# Recognition of a DUF1882 domain-containing protein by a minibinder

The surface that this minibinder covers on its target, a DUF1882 domain-containing protein from Campylobacterales, spans a group of strands, a lysine-rich loop and a helical face where lysines border small and aliphatic side chains. The 76-residue binder lays helix 1 against the strands, runs a connecting loop past the target's loop, and brings helices 2 and 3 onto the helical face. All structures and binding effects described here are computed, not measured.

Target sequence: MLKINIFDLEFNCEYFYIHSNSIVEKINFNNRIFYSKYKKIITPLTPILLKQHQNHEIHLALPLIEENRVNYLVIEYGQEDWKAFYALVKNLLKNLNIKLYFSYRDEKMMLLQIFIPKDSVDINIAYKEVENIKYLLNLKLKKSYKIFPNSNLPKNYNIITLPRTKI

Starting binder, the first baseline: NPDPYGIDDLRNYPANRRPDPAPTPEDKENLRKFIVELKASIVATRARIAAGEDTPETREDLAESEELLRASRAQL

Here is the predicted structure of the unmutated complex.
Amino acid sequence: MLKINIFDLEFNCEYFYIHSNSIVEKINFNNRIFYSKYKKIITPLTPILLKQHQNHEIHLALPLIEENRVNYLVIEYGQEDWKAFYALVKNLLKNLNIKLYFSYRDEKMMLLQIFIPKDSVDINIAYKEVENIKYLLNLKLKKSYKIFPNSNLPKNYNIITLPRTKI
Amino acid sequence: NPDPYGIDDLRNYPANRRPDPAPTPEDKENLRKFIVELKASIVATRARIAAGEDTPETREDLAESEELLRASRAQL
Repeated sequence: MLKINIFDLEFNCEYFYIHSNSIVEKINFNNRIFYSKYKKIITPLTPILLKQHQNHEIHLALPLIEENRVNYLVIEYGQEDWKAFYALVKNLLKNLNIKLYFSYRDEKMMLLQIFIPKDSVDINIAYKEVENIKYLLNLKLKKSYKIFPNSNLPKNYNIITLPRTKI
Repeated sequence: NPDPYGIDDLRNYPANRRPDPAPTPEDKENLRKFIVELKASIVATRARIAAGEDTPETREDLAESEELLRASRAQL
């Protein structure tokens, strides 16, 4: 099994996704039709591709869910007040006694990402934990954020943009 | 009517900026409770700093609580 380290994170890298400017896949899930602009490439992710991603020449993503297990929960936020949202998440994680997490910022894409390691947790346990985090965040300050894994998305669409800058 | 673009798309990160949901009366009540918690946390953290626990971590905790208090009041 090929693995790659990206900052504090470790991923299985036997395949990856690359963003395209056009829809490349149509997916039926729960009587809904989803369209993806992410093309799956079944080759190992390479350091050259990572460098191109870091330079915003391409946009890469990796699957969060593999074989019904996840190694991370991921919280994403993409608005100007990201510092307030980041403070909210840190406050929540402290109240949950979660001390280990990794945070990343992409100023060009205006993206905040927070990864919570989960040491290969069953997907149904991960979905339940995600719902609990959503509930607790919404009790404090309602913000327009995204969190993964998301049970309302097809499993193969629970893909996460590779982080660009550690914060 | 299915959502043809319900998948997170990196090219559309600015387009993923949806307005914050309008708070309901229940949301405002929860927010007032959170404001009480934040005020207590600020007082406690300032007391820790004054008692000699003046570290980068306690200063960061204070700054984050103050930022959250400001943001919470703005949403009421």

## Trial 1: p.Pro21Asp/p.Leu31Ile/p.Leu68Phe

In predicted binding, the p.Pro21Asp/p.Leu31Ile/p.Leu68Phe variant greatly underperforms the baseline. Originally, Pro21 in the binder's connecting loop rests on target Lys142, Leu31 in helix 2 grazes target Leu139 to Leu141, and Leu68 in helix 3 sits against target Ala87, Leu88 and Asn91. The variant cannot be placed reliably, so its contacts cannot show which mutation is responsible.

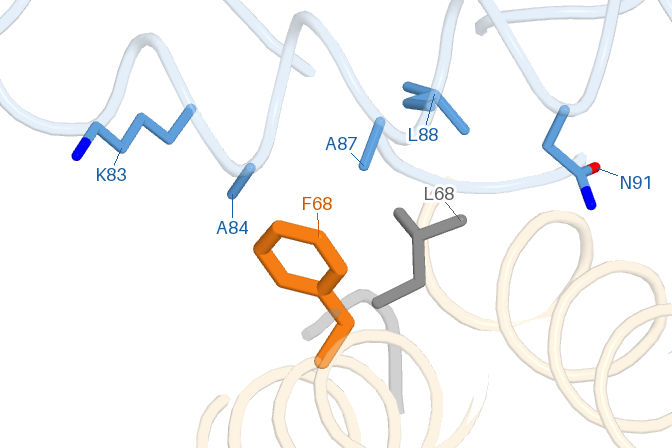
p.Leu68Phe laid onto the baseline pose, with the old side chain gray, the new one orange, and target residues including Ala87, Leu88 and Asn91 blue. Here and below, any dashes link polar atoms that lie close in one sampled model; the description keeps to bonds found in a majority of the models.

## Trial 2: p.Arg17Ile/p.Leu68Val/p.Ala71Arg

As modelled, p.Arg17Ile/p.Leu68Val/p.Ala71Arg renders the binder far less potent at binding the target. In the baseline, loop residue Arg17 lies against target Gln79 and Met110, while Ala71 in helix 3 brushes target Ala84 and Leu141. No dependable pose emerges. Valine may underfill the leucine's site, or arginine may crowd the alanine's.

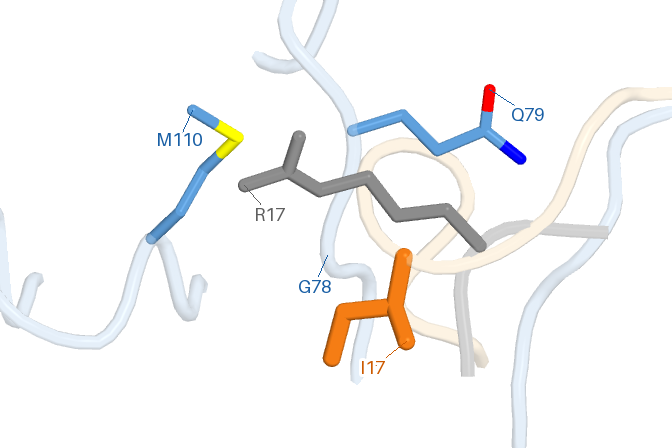
p.Arg17Ile laid onto the baseline pose beside target Gly78, Gln79 and Met110.

## Trial 3: p.Asp8Tyr/p.Asp9Trp/p.Glu67Trp

Were the binder to take on p.Asp8Tyr/p.Asp9Trp/p.Glu67Trp, the predicted result would be a large loss of binding. In helix 1, Asp8 meets target Phe148 near the like-charged Glu76, and Asp9 skims target Tyr38. In helix 3, Glu67 contacts target Ala84. The aromatic replacements may be too bulky, but the variant has no trustworthy pose to confirm this.

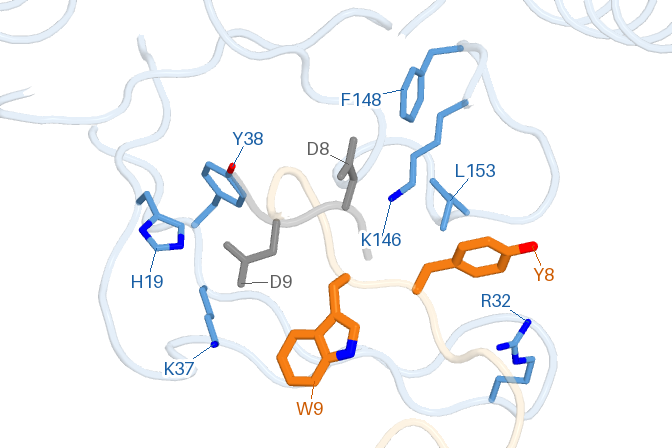
p.Asp8Tyr/p.Asp9Trp laid onto the baseline pose near target Lys37, Tyr38 and Phe148.

## Trial 4: p.Pro4Tyr/p.Ile7Phe/p.Leu68Trp

The combination p.Pro4Tyr/p.Ile7Phe/p.Leu68Trp is expected to weaken binding. The binder docks differently: its Tyr4 loses the proline's contact with target Tyr35, and its Phe7 meets target His19 instead of Tyr157. Binder Trp68 keeps target Leu88, reaches Leu92, Leu136, Leu137 and Lys140, and hydrogen-bonds to Asn91. The indole finds new partners, perhaps at the cost of the fit elsewhere.

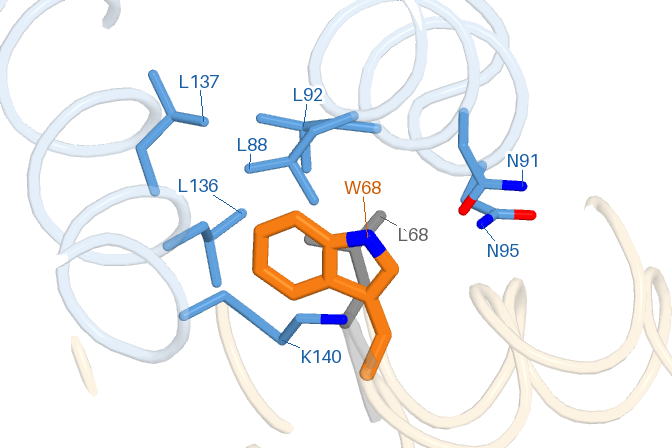
p.Leu68Trp among target Leu88, Asn91, Leu92 and Lys140, with the old binder laid onto the new pose.

## Trial 5: p.Tyr13Phe/p.Arg18Gly/p.Asp20Ala

The p.Tyr13Phe/p.Arg18Gly/p.Asp20Ala variant falls short of the baseline in computed binding. All three loop positions disengage. Binder residue 13 leaves target Met109 and Leu111, and residue 18 loses its backbone hydrogen bond to target Gln79. Without its carboxylate, residue 20 gives up a salt bridge to target Lys143 and a hydrogen bond to the Ser144 backbone. Any of these losses could contribute.

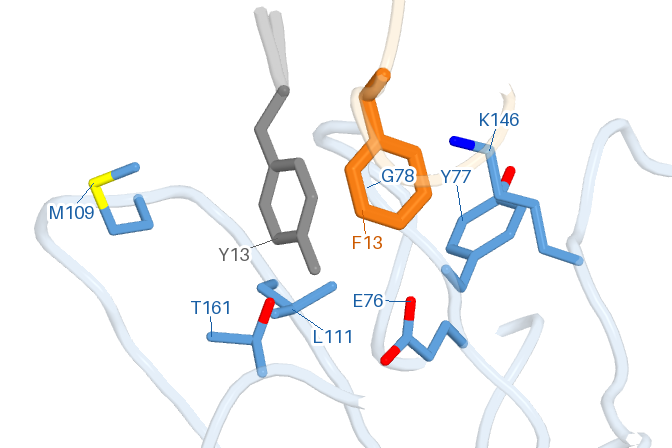
p.Tyr13Phe near target Glu76, Met109 and Leu111.

## Trial 6: p.Leu31Ile

Alone, p.Leu31Ile is predicted to make the binder more potent, and it enters the baseline. Like leucine, isoleucine only grazes the region around target Leu139 and Lys140, so local contacts do not explain the gain. The effect may be indirect: the pose shifts, binder Arg11 reaches target Phe148 and binder Asp20 hydrogen-bonds to target Gln79, although some N-terminal contacts lapse. The loss in trial 1 therefore probably stems from one or both of its other mutations.

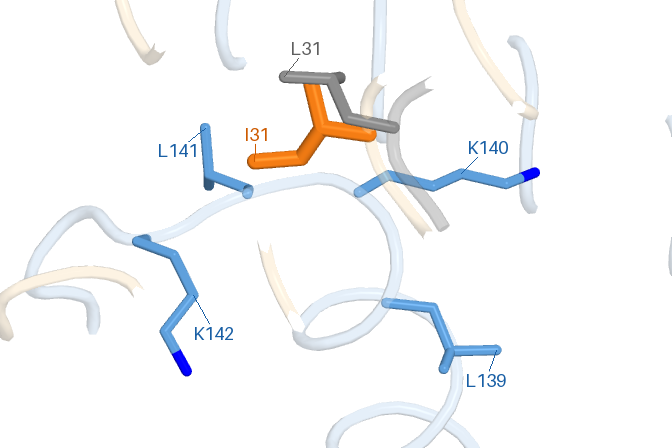
p.Leu31Ile beside target Leu139, Lys140, Leu141 and Lys142.

## Trial 7: p.Arg11Lys/p.Asn12Gly/p.Arg17Glu

Were the binder to adopt p.Arg11Lys/p.Asn12Gly/p.Arg17Glu, modelled binding would hardly change, so the baseline stands. In helix 1, Lys11 lacks arginine's salt bridge to target Glu76 but lies against target Tyr38, Phe148 and Ile159. Binder residues 12 and 17 let go of target Lys37 and Gly78, respectively. New contacts in the shifted pose, including a backbone hydrogen bond from binder Arg18 to target Gln79, may compensate.

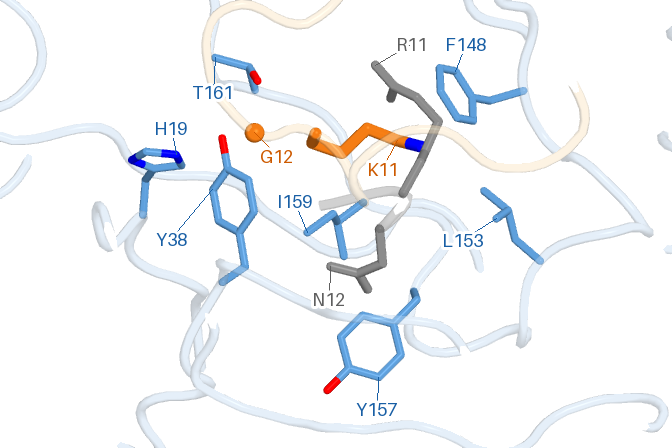
p.Arg11Lys/p.Asn12Gly near target Tyr38, Phe148 and Ile159, with the old binder laid onto the new pose.

## Trial 8: p.Pro21Arg

The mutation p.Pro21Arg is expected to weaken binding severely. Binder Pro21 nestles against target Lys142 and Lys143, whereas the arginine variant finds no reliable placement. Charge repulsion is possible, but the variant with aspartate here also fares badly in trial 1. A need for proline's compact, loop-stiffening ring would fit both results.

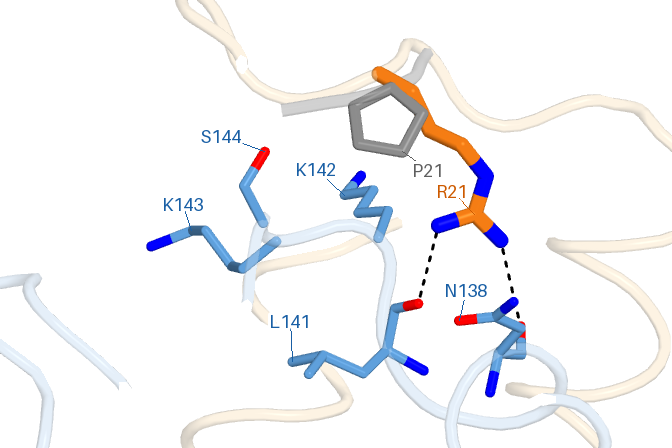
p.Pro21Arg beside target Lys142, Lys143 and Ser144.

## Trial 9: p.Ser72Ala

The p.Ser72Ala variant outperforms the baseline in predicted binding and replaces it. Ser72 in helix 3 has no lasting contact with the target, while alanine just reaches target Leu141. As the pose shifts, binder Phe34 also meets that leucine. Alanine favors helices and has no hydroxyl to desolvate, either of which may suit this nonpolar spot.

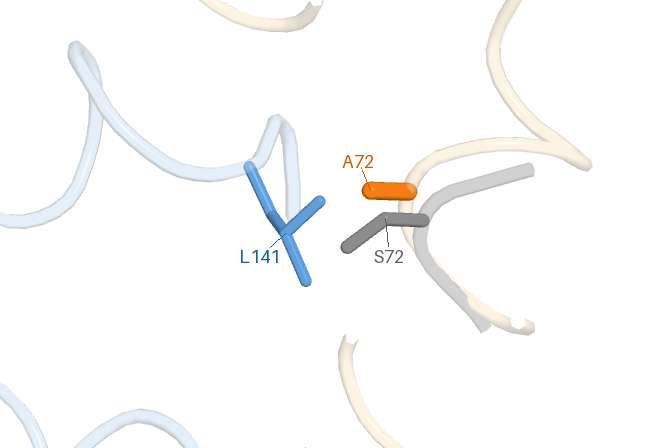
p.Ser72Ala next to target Leu141.

## Trial 10: p.Gly6Asp/p.Ile7Leu/p.Glu64Asp

By prediction, p.Gly6Asp/p.Ile7Leu/p.Glu64Asp renders the binder more potent, and all three mutations carry forward. Where binder Ile7 only brushes target Tyr35, Leu7 lies against target Phe34, Tyr35, Ser36 and Tyr157, with a main-chain hydrogen bond to Tyr35. Binder Asp6 remains as peripheral as glycine, and Asp64 in helix 3 keeps glutamate's contact with target Ala87 and salt bridge to Lys90. Position 7 changes most visibly, but that does not establish cause.

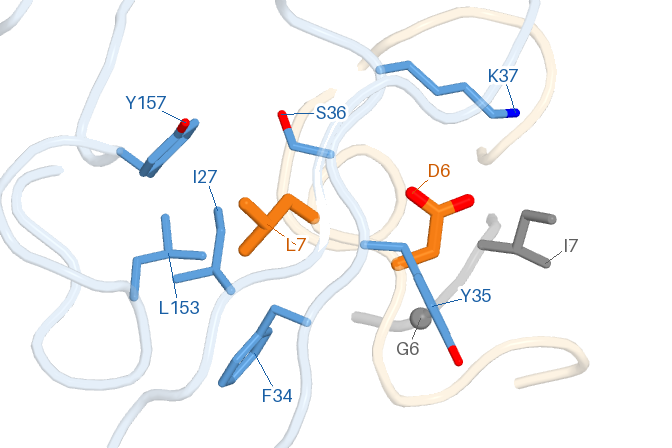
p.Gly6Asp/p.Ile7Leu near target Phe34, Tyr35, Ser36 and Tyr157, with the old binder laid onto the new pose.

## Trial 11: p.Leu7Ile

Were the binder to revert through p.Leu7Ile, computed binding would stay about the same, and Leu7 is retained. Isoleucine keeps the main-chain bond to target Tyr35 and the contact with Tyr157, but loses the remaining packing. That packing thus seems dispensable, which points to binder Asp6, Asp64 or both as the source of the gain in trial 10, although their contacts do not explain it.

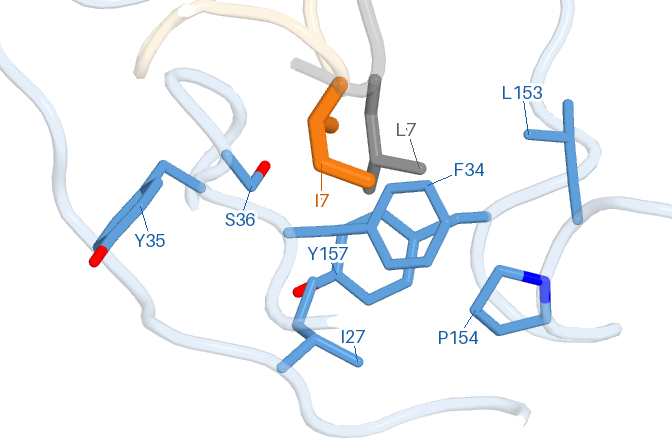
p.Leu7Ile beside target Phe34, Tyr35, Ser36 and Tyr157.

## Trial 12: p.Tyr13Arg

The mutation p.Tyr13Arg is expected to leave binding much as it is, and is not kept. Binder Tyr13 touches target His19 and Met109 and hydrogen-bonds to the histidine. Arginine preserves only the packing against His19, suggesting that the phenol's other interactions add little.

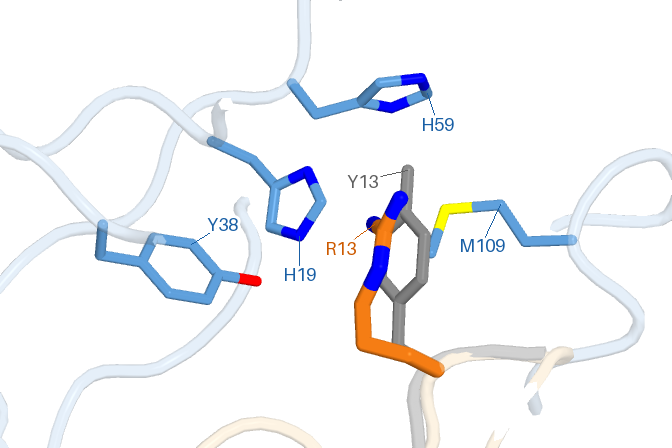
p.Tyr13Arg near target His19, Tyr38, His59 and Met109.

## Trial 13: p.Leu7Val/p.Asp20Glu/p.Glu37Tyr

The p.Leu7Val/p.Asp20Glu/p.Glu37Tyr variant underperforms the baseline in modelled binding. The binder's shorter Val7 loses steady contact. Its Glu20 still bonds to the target Ser144 backbone and adds a hydrogen bond to Tyr77, but forfeits the Lys143 salt bridge, while the nearby binder prolines lose contacts. In helix 2, residue 37 trades a salt bridge with target Lys140 for hydrogen bonds to Asn91 and Asn95. The new bonds apparently do not repay the combined losses.

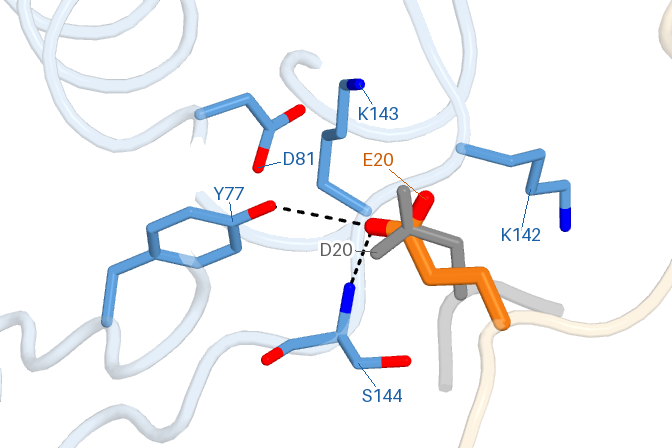
p.Asp20Glu among target Tyr77, Asp81, Lys143 and Ser144.

## Trial 14: p.Pro23Trp

As computed, p.Pro23Trp leaves the binder less potent. Both side chains at this loop position contact target Lys142, but the pose shifts, parting binder Arg11, Asn12 and Tyr13 from their packing against target Ile159, Leu111 and His19, respectively. Proline may help hold the loop in a shape that positions helix 1.

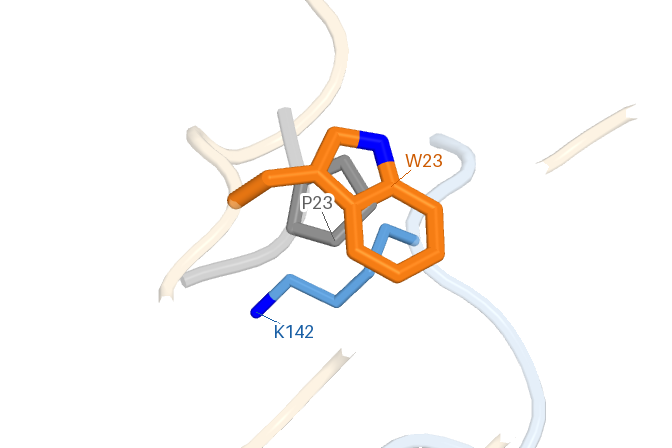
p.Pro23Trp against target Lys142.

## Trial 15: p.Leu7Ile/p.Leu10Trp/p.Glu67Leu

Were the binder to take on p.Leu7Ile/p.Leu10Trp/p.Glu67Leu, the predicted result would be improved binding, so this variant becomes the baseline. In helix 1, Leu10 touches only target Leu153, whereas Trp10 spreads across target Glu76, Tyr77, Gly78, Leu111 and Lys146. Binder Ile7 moves to target Lys146 and Phe148, and binder Asp8, Asp9 and Asn12 gain polar links to target Ser36, Lys37 and His19. In helix 3, Leu67 keeps target Ala84 and adds Lys83. Since p.Leu7Ile alone is neutral, the broad indole, the nonpolar Leu67 or both probably contribute.

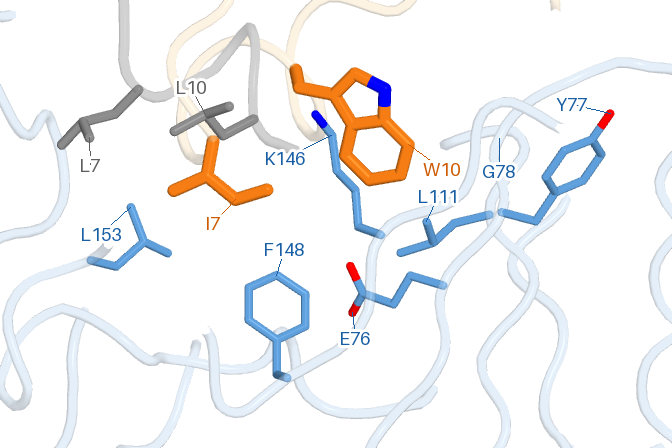
p.Leu7Ile/p.Leu10Trp near target Glu76, Leu111, Lys146 and Phe148, with the old binder laid onto the new pose.

## Trial 16: p.Gln75Trp

The mutation p.Gln75Trp is expected to weaken binding. At the end of helix 3, Gln75 lies against target Leu141 and Lys142 and hydrogen-bonds to the Lys142 backbone. Tryptophan contacts target Leu141 and Lys143 and bonds to Asp81 instead, while binder Ile7, Asp8 and Arg17 lose interactions farther away. The slender amide seems better matched to this stretch of backbone.

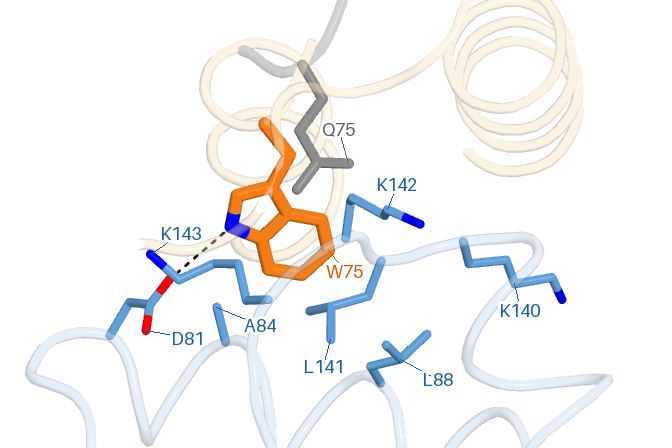
p.Gln75Trp near target Asp81, Leu141, Lys142 and Lys143.

## The resulting design

The best design overall is that of trial 15, predicted to bind far better than the start and with a confidently modelled interface. It carries p.Gly6Asp/p.Leu10Trp/p.Leu31Ile/p.Glu64Asp/p.Glu67Leu/p.Ser72Ala, with position 7 back at isoleucine.

Final sequence: NPDPYDIDDWRNYPANRRPDPAPTPEDKENIRKFIVELKASIVATRARIAAGEDTPETREDLADSELLLRAARAQL

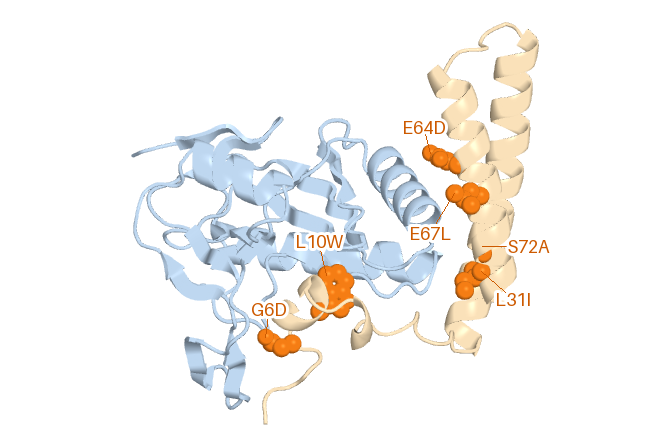
The whole final complex, with the target pale blue, the binder pale orange and the side chains that differ from the start as orange spheres.

## What the target asks of a binder

On the target's strands, the predictions favor leucine or isoleucine at binder position 7 and a broad aromatic at 10, surrounded by polar side chains, although Trp10 is tested only in combination. Positions 11 to 13 and 17 tolerate some change.

Along the target's lysine-rich loop, they favor prolines at binder positions 21 and 23, aspartate at 20 and glutamine at 75, the last two bonding to target backbone. Acidic binder residues 27, 37, 60, 61 and 64 pair with target lysines there and on the helical face, though none is tested alone.

On that face, the favored design presents nonpolar Phe34, Leu67 and Leu68. Binder Ile31 and Ala72 each improve predicted binding despite minimal contact, so small changes at the margins deserve attention.

The predictions argue against replacing those loop prolines or placing tryptophan at 75. Variants that alter Asp20 or Leu68, or put large aromatics at 8, 9 and 67, also fare worse, though always with several mutations at once. Added bulk is favored only where the rest of the interface appears able to accommodate it.